The target was an archaeal RNA 2',3'-cyclic phosphodiesterase.

Target sequence: MRAFIALCIPEQIRKSLYAELSGLAIRCGAKPIPEQNLHITLEFLGDISEDTANTVSSLMKSFEASSFEAKLGPVSTFGNKSSVAFVGLEKGAEDAASIQERLHSGLLNVTELLDIDKRVFVPHVSIARGQSKSLNKMAELSSKCWKGSELFIVNRMEFKKSILGKSSAAYETIFEKELL

Starting binder: MTAEEQIREIAEELEGAIFPVIRAASKKFGIDPESSRGLEYMAHDMNIDKADDLVELLMDYLEERRSQ

This is the structural model for those sequences.
Amino acid sequence: MRAFIALCIPEQIRKSLYAELSGLAIRCGAKPIPEQNLHITLEFLGDISEDTANTVSSLMKSFEASSFEAKLGPVSTFGNKSSVAFVGLEKGAEDAASIQERLHSGLLNVTELLDIDKRVFVPHVSIARGQSKSLNKMAELSSKCWKGSELFIVNRMEFKKSILGKSSAAYETIFEKELL
Amino acid sequence: MTAEEQIREIAEELEGAIFPVIRAASKKFGIDPESSRGLEYMAHDMNIDKADDLVELLMDYLEERRSQ
């Protein structure tokens, strides 16, 4: 199964992101990511077995982390050759990184996950995909309509698998956890 | 088994093809394991859900590698 672990973005924040930015993405020639798919990936697991999925769920059941206050920042890209436009955490980035680090360390004790991606963690919400020129144009123009989110609480983590929905990629929750 | 259940099983099989295609392309075009994992992550982060988007991702990578 194709799986990942995410911090959840509250519904009102996801709706605000999509409402404010999806039209701009389309006008710039980019493809907006569906509102229901907006999240912060903590760990991308790739293609894993059912047995590994059960082990990850058990790991998350015992995993403890505190909820934290967060704020989404302006639209950015990962440079001139970016494949996504995103918003980062203007507030809460260090809290997200601390959770990710502890989660990552626990996952390295799982046999199938010994070679899990060692990429530097940059907490973000991908909001559009496309050609880098379109994404950089979107980021530049976005300051007119998006200055960041209101403050919100990150209080949930989800272990998810990707499934093919009727019209697009969809996610199914394997395990969910409220943060303390 | 209902037709809905059969269609769902076909859809799940097609959804799983994104990463097998990236792995197969990596083998065919000599993409190193670290870059191959990076392409899988990018496909996830981009929310890729269609074959044409996957082909575009892979072609962009191969073109970029050739120009370096």

All structures, and all verdicts on whether binding rose, fell or held, were computed rather than measured.

## Mutant 1: Asp49 and Asp53

With glycine in place of both Asp49 and Asp53, the binder's predicted hold was looser than that of the parent sequence (the best design so far, here the starting one). Both aspartates had formed salt bridges with the target's Arg129, and Asp53 also with its Lys31. The mutant had no reliable pose, perhaps through lost charge pairing or glycine's flexibility.

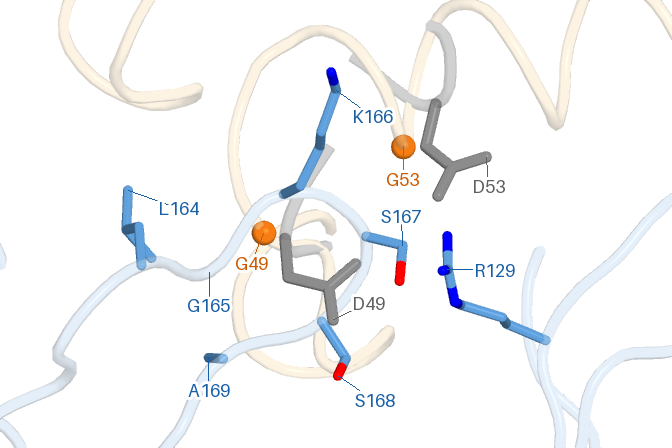
Glycine in place of Asp49 and Asp53 near target Arg129, with old side chains gray, new ones orange and target residues blue. Here and below, any dashes link polar atoms that lie close in one sampled model; only those that persist from model to model count as bonds in the text.

## Mutant 2: Phe19

Once aspartate was introduced in place of Phe19, in helix 2, the predicted interaction strengthened greatly. Phenylalanine had lain against the target's Arg2, Phe44 and Gly46. Aspartate kept only Arg2 but formed a salt bridge with it, and the binder's Ile18 and Glu40 also gained contact with that arginine. An opposite charge apparently suited this spot better than an aromatic ring. This mutant became the parent sequence.

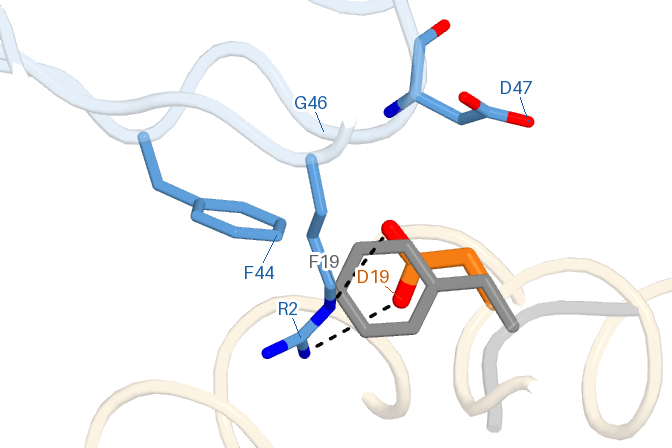
Aspartate in place of Phe19, with target Arg2, Phe44, Gly46 and Asp47.

## Mutant 3: Met46 and Ile48

Swapping in aspartate in place of both Met46 and Ile48 gave a much weaker predicted binder. Met46, in helix 3, had nestled against the target's Ser83, Val84 and Arg129, while Ile48 only grazed Arg129. No dependable pose emerged. Burying a charge is costly, which may explain the loss, though neither mutation was tested alone.

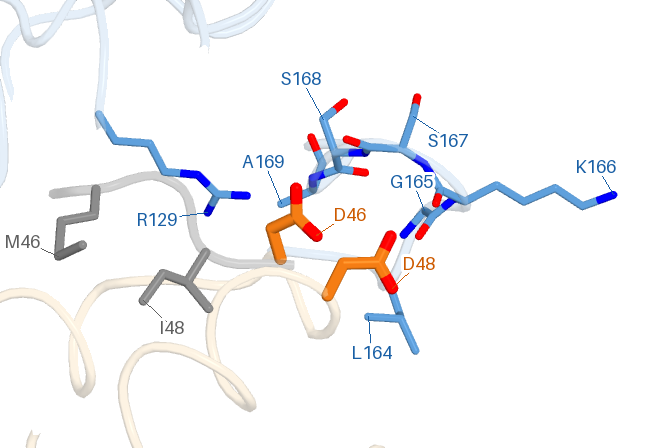
Aspartate in place of Met46 and Ile48, overlaid on the parent's pose, with target Arg129 and Leu164 to Ala169.

## Mutant 4: Asp19 and Glu40

Judged against the parent sequence, a mutant with serine in place of Asp19 and methionine in place of Glu40 had about the same predicted hold. Serine traded the salt bridge to target Arg2 for a hydrogen bond to target Asp47. Methionine preserved glutamate's backbone hydrogen bond to target Arg2 and its packing on target Phe44, neither of which requires a charge. The parent sequence stayed.

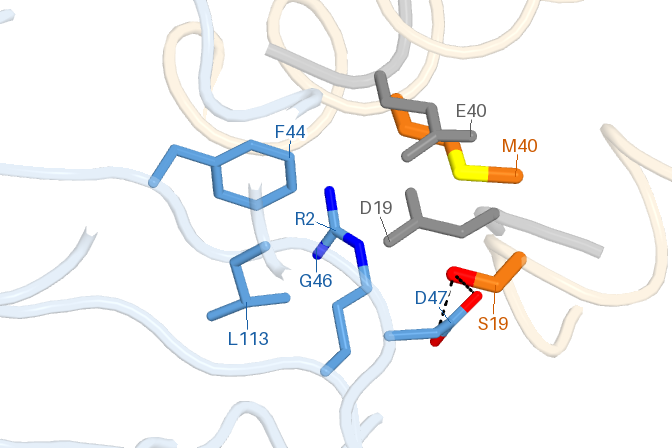
Serine in place of Asp19 and methionine in place of Glu40, with target Arg2, Phe44 and Asp47.

## Mutant 5: Arg37 and Asp53

Once the binder carried histidine in place of Arg37 and glutamine in place of Asp53, the modelled interaction weakened sharply. Arg37, in helix 3, had lain along the target's Phe44, Leu113 and Ile116 and paired with its Asp117. Asp53, in helix 4, had paired with target Arg129. Either lost charge could explain why the mutant found no convincing pose.

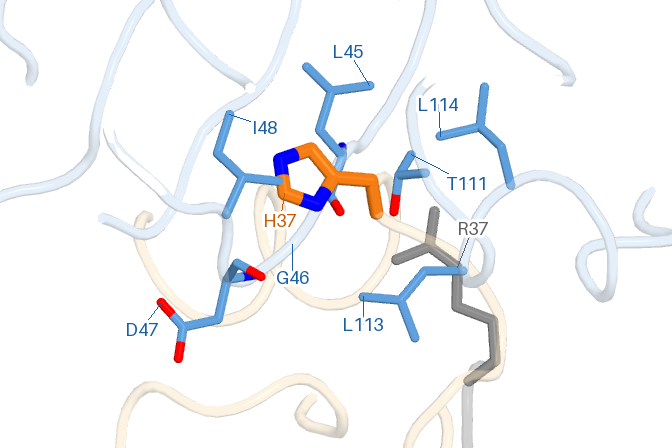
Histidine in place of Arg37, overlaid on the parent's pose, with target Leu45, Leu113 and Leu114.

## Mutant 6: Tyr41 and Asn47

Putting lysine in place of Tyr41 and aspartate in place of Asn47 left a far weaker predicted binder. Tyrosine had rested on the target's Phe44 and Arg119; lysine kept Phe44 and paired with target Asp117, but lost Arg119. Aspartate retained asparagine's hydrogen bonds. Nearby, however, the binder's Asp45 lost hydrogen bonds to the target's His124 and Ser126, suggesting that a new salt bridge could not repay a disturbed helix 3.

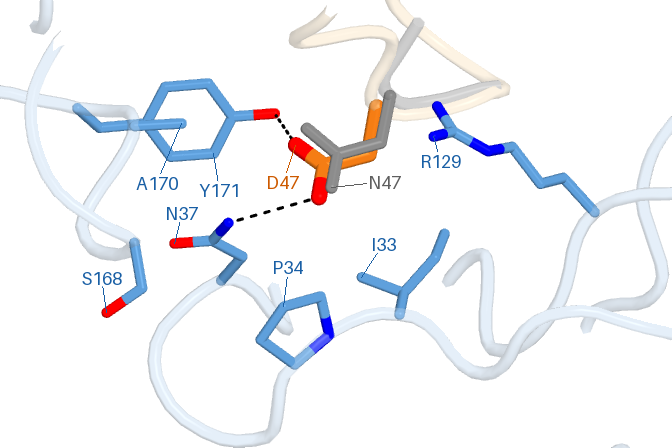
Aspartate in place of Asn47, with target Ile33, Asn37, Arg129 and Tyr171.

## Mutant 7: Asn47 and Asp49

With alanine in place of Asn47 and asparagine in place of Asp49, the predicted hold was far looser than the parent's. These loop residues had offered hydrogen bonds to the target's Asn37 and Tyr171 (from Asn47) and salt bridges to its Lys31 and Arg129 (from Asp49). The new side chains could supply neither, and no trustworthy pose was found.

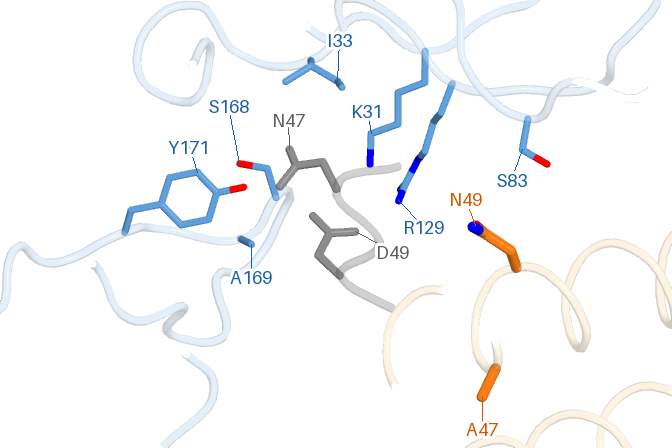
Alanine in place of Asn47 and asparagine in place of Asp49, overlaid on the parent's pose, with target Lys31, Arg129 and Tyr171.

## Mutant 8: Asp49

When alanine alone was introduced in place of Asp49, the predicted interaction persisted essentially unaltered, and the parent sequence stayed. Alanine gave up the salt bridges to the target's Lys31 and Arg129 but still touched its Ser168. The charge thus looked dispensable, shifting suspicion in mutants 1 and 7 toward the accompanying mutations or the particular replacement at 49.

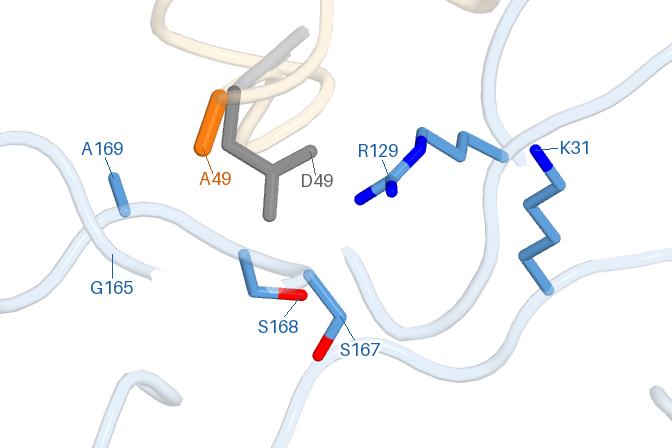
Alanine in place of Asp49, with target Lys31, Arg129 and Ser168.

## Mutant 9: Glu40 and Asp49

Swapping in glutamine in place of Glu40, together with alanine in place of Asp49, produced a stronger predicted binder. Glutamine made the same contacts as glutamate, while the binder's Arg37 gained a salt bridge to target Asp115 and its Lys50 met target Ser167. Since alanine alone had been neutral, the gain probably came from glutamine or the combination, though the contacts at 40 did not show why. Both mutations entered the parent sequence.

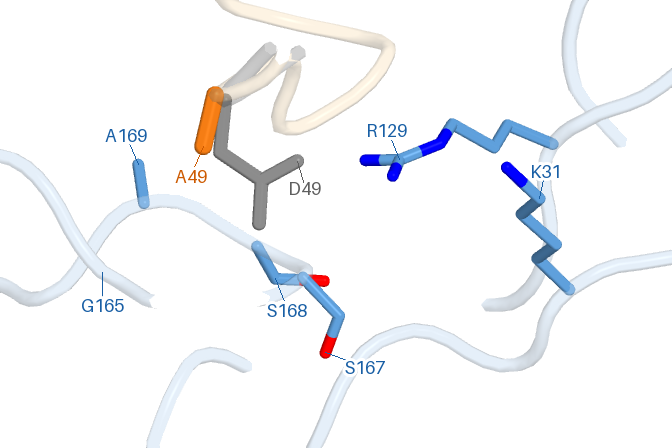
Alanine in place of Asp49, with target Arg129, Ser167 and Ser168.

## Mutant 10: Asp19 and Lys50

Against this new parent, serine in place of Asp19 with threonine in place of Lys50 loosened the predicted hold. Serine hydrogen-bonded to the target's Arg2 and Asp47 but gave up the Arg2 salt bridge, while threonine touched target Ser167 as lysine had. Serine had been tolerated in mutant 4, so the lost salt bridge could not safely take all the blame.

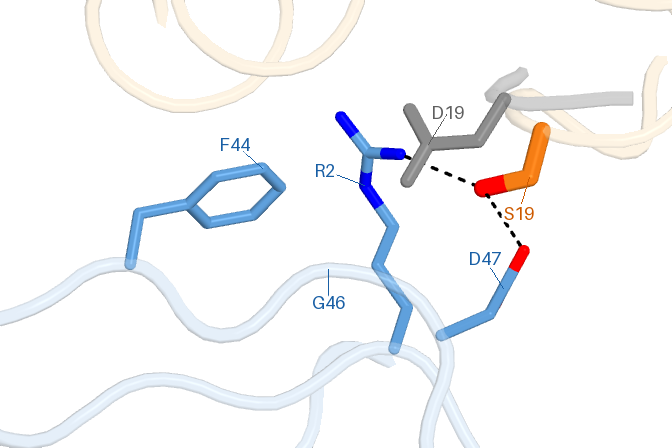
Serine in place of Asp19, with target Arg2 and Asp47.

## Mutant 11: Asn47

Once aspartate stood in place of Asn47, the computed interaction remained much the same, and the mutation was not kept. Similar in shape to asparagine, aspartate preserved the packing on target Ile33 and the hydrogen bonds to the target's Asn37 and Tyr171. In hindsight, lysine at 41 was the likelier cause of mutant 6's decline.

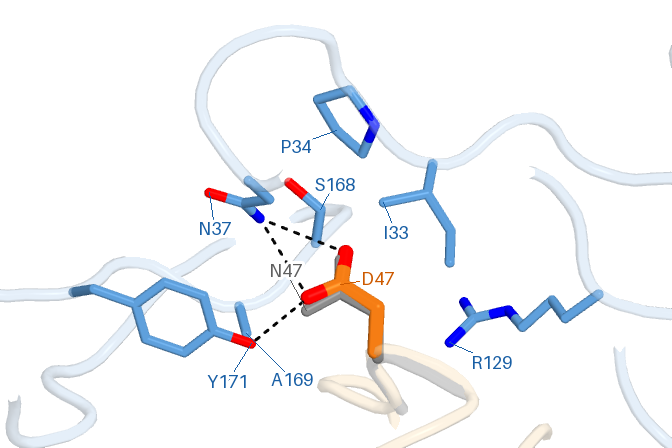
Aspartate in place of Asn47, with target Ile33, Asn37 and Tyr171.

## Mutant 12: Met42 and Lys50

With threonine in place of Met42 and glutamate in place of Lys50, the design ended up a much weaker predicted binder, without a credible pose. Met42 had only brushed target Ser83, and Lys50 had leaned on target Ser167. Such modest contacts did not explain the loss; branched threonine may have unsettled helix 3, or the charge reversal may have disturbed the loop.

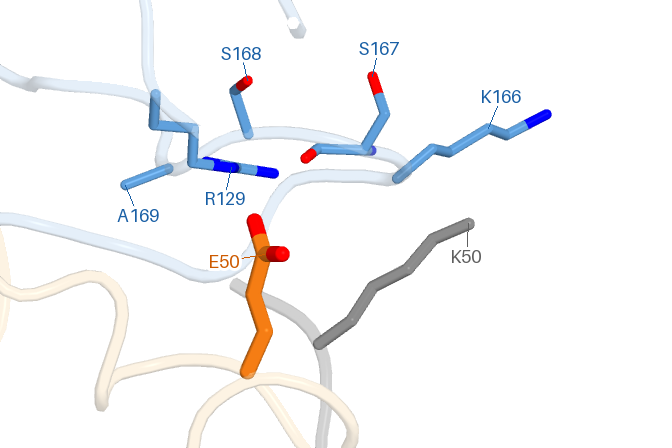
Glutamate in place of Lys50, overlaid on the parent's pose, with target Lys166, Ser167 and Ser168.

## Mutant 13: Pro20

Compared with the parent sequence, the mutant with alanine in place of Pro20 had a far looser predicted hold. Proline had scarcely reached target Asp47, and alanine made no lasting contact. Elsewhere, the binder's Arg37 lost target Asp115, while its Glu12 and Glu15 reached the target's Lys161 and Ile163. These distant shifts suggested that proline's rigid backbone had helped position helix 2.

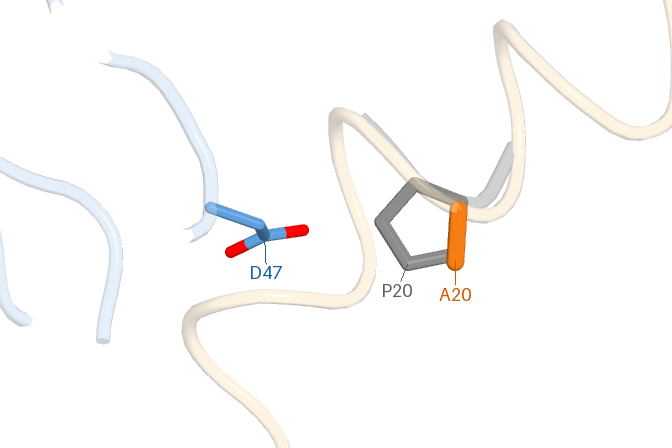
Alanine in place of Pro20, with target Asp47.

## Mutant 14: Lys50

Once tryptophan was introduced in place of Lys50, the predicted interaction weakened. Tryptophan kept lysine's contact with target Ser167, and added packing and a hydrogen bond to the backbone of target Lys166. Meanwhile the binder's Arg37 lost its salt bridge to target Asp115. The bulky ring may have nudged the binder aside, so extra local contact brought no overall gain.

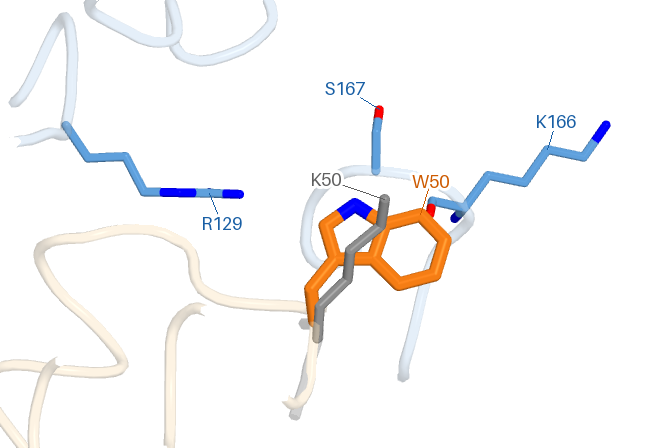
Tryptophan in place of Lys50, with target Arg129, Lys166 and Ser167.

## Mutant 15: Ala49

Swapping in lysine in place of Ala49 made a far weaker predicted binder that settled into no clear pose. Alanine had sat against target Ser168, where aspartate had earlier paired with the target's Lys31 and Arg129. A long, positive side chain probably met repulsion or crowding there.

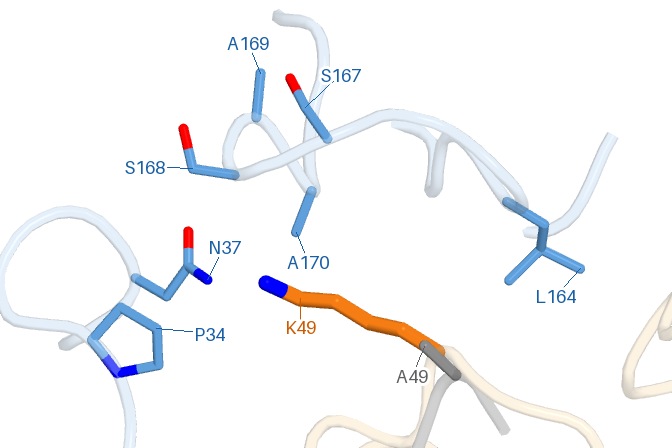
Lysine in place of Ala49, with target Ser167, Ser168 and Ala169.

## Mutant 16: Asn47 and Arg65

Judged against the parent sequence, histidine in place of Asn47 with leucine in place of Arg65 gave a firmer predicted hold. Histidine lost asparagine's hydrogen bond to target Asn37 but kept those to the target's Tyr171 and Arg129, and its ring packed against Asn37 and Tyr171 as well as Ile33. Neither residue at 65 steadily touched the target, making histidine the more plausible contributor, though it was never isolated. The binder's Arg37 again lost target Asp115, so that pairing appeared inessential. Both mutations were carried forward.

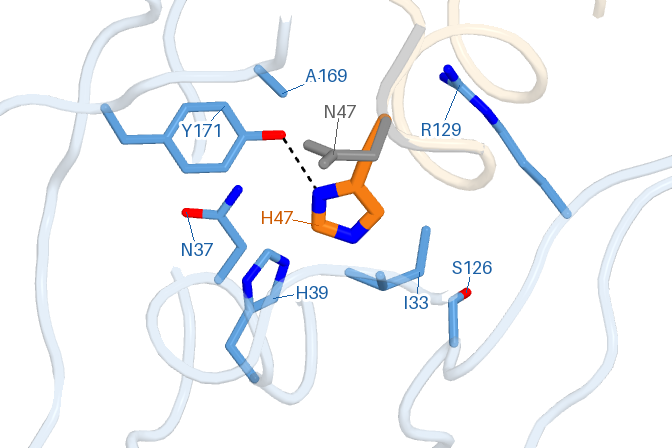
Histidine in place of Asn47, with target Ile33, Asn37, Arg129 and Tyr171.

## Mutant 17: Pro20 and Arg23

Once leucine was put in place of Pro20 and tyrosine in place of Arg23, the modelled interaction weakened severely, leaving no reliable pose. Tyrosine could not reproduce arginine's salt bridge to target Asp47. Yet losing proline had been costly by itself in mutant 13, so arginine's share remained uncertain.

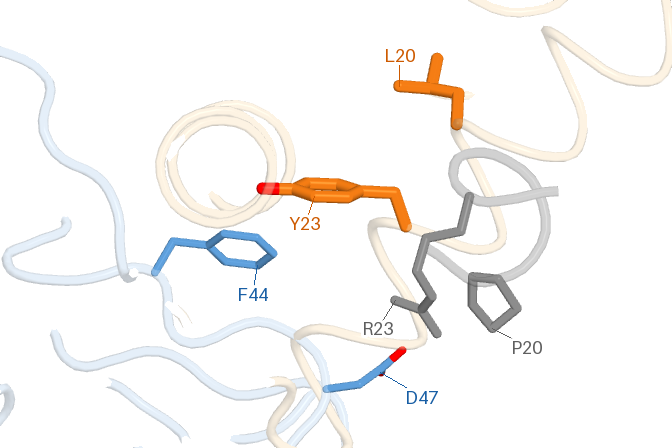
Leucine in place of Pro20 and tyrosine in place of Arg23, overlaid on the parent's pose, with target Phe44 and Asp47.

## Mutant 18: Glu64

With tryptophan in place of Glu64, in helix 4, the design was predicted to bind much like the parent sequence, which was retained. Tryptophan still lay against target Lys81 but lacked glutamate's salt bridge, suggesting that this pairing added little or that packing compensated.

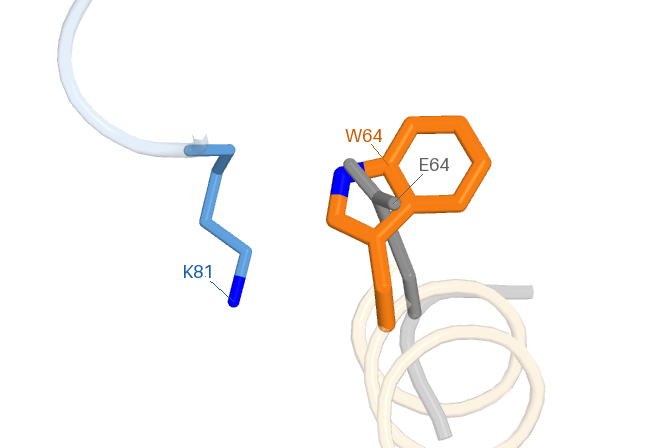
Tryptophan in place of Glu64, with target Lys81.

## What the predictions favored

Mutant 16 was the best design overall, predicted to bind far better than the starting binder. It had acquired Asp19, Gln40, His47, Ala49 and Leu65.

Final binder: MTAEEQIREIAEELEGAIDPVIRAASKKFGIDPESSRGLQYMAHDMHIAKADDLVELLMDYLEELRSQ

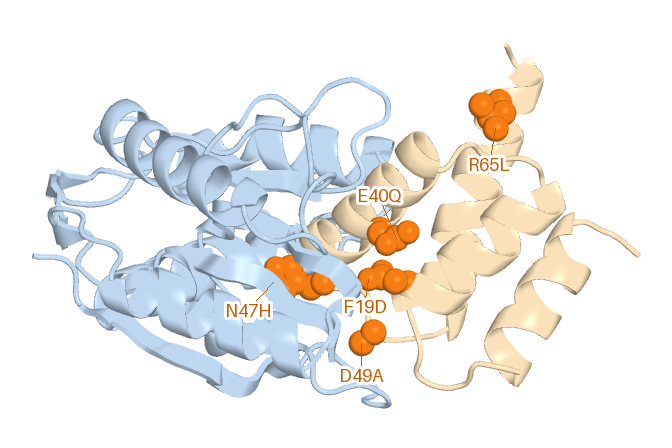
The final complex, with the target pale blue, the binder pale orange and side chains differing from the start as orange spheres.

Helix 3 and the following loop carried much of the modelled interface. The binder's Tyr41 and His44 packed on target Phe44, its Asp45 hydrogen-bonded to the target's His124 and Ser126, and its Met46 lay against the target's Val84 and Arg129. His44 and Asp45 were never varied, so their importance rested on contacts alone.

The predictions most clearly favored aspartate over phenylalanine at binder position 19, facing target Arg2. They also supported neutral glutamine at 40, a hydrogen-bonding residue at 47 (best of all histidine), and alanine or aspartate at 49. On less direct evidence, they favored keeping the binder's Arg23 and Arg37 opposite acidic residues, Asp53 opposite basic ones, aromatic Tyr41, and Met42, Met46 and Ile48. Position 64 tolerated a very different side chain.

The changes to avoid, by these predictions, were replacing the binder's Pro20, putting lysine at 49 and putting tryptophan at 50. Paired mutations also cautioned against lysine at 41, acids at 46 and 48, glycines at 49 and 53, and threonine or glutamate at 50.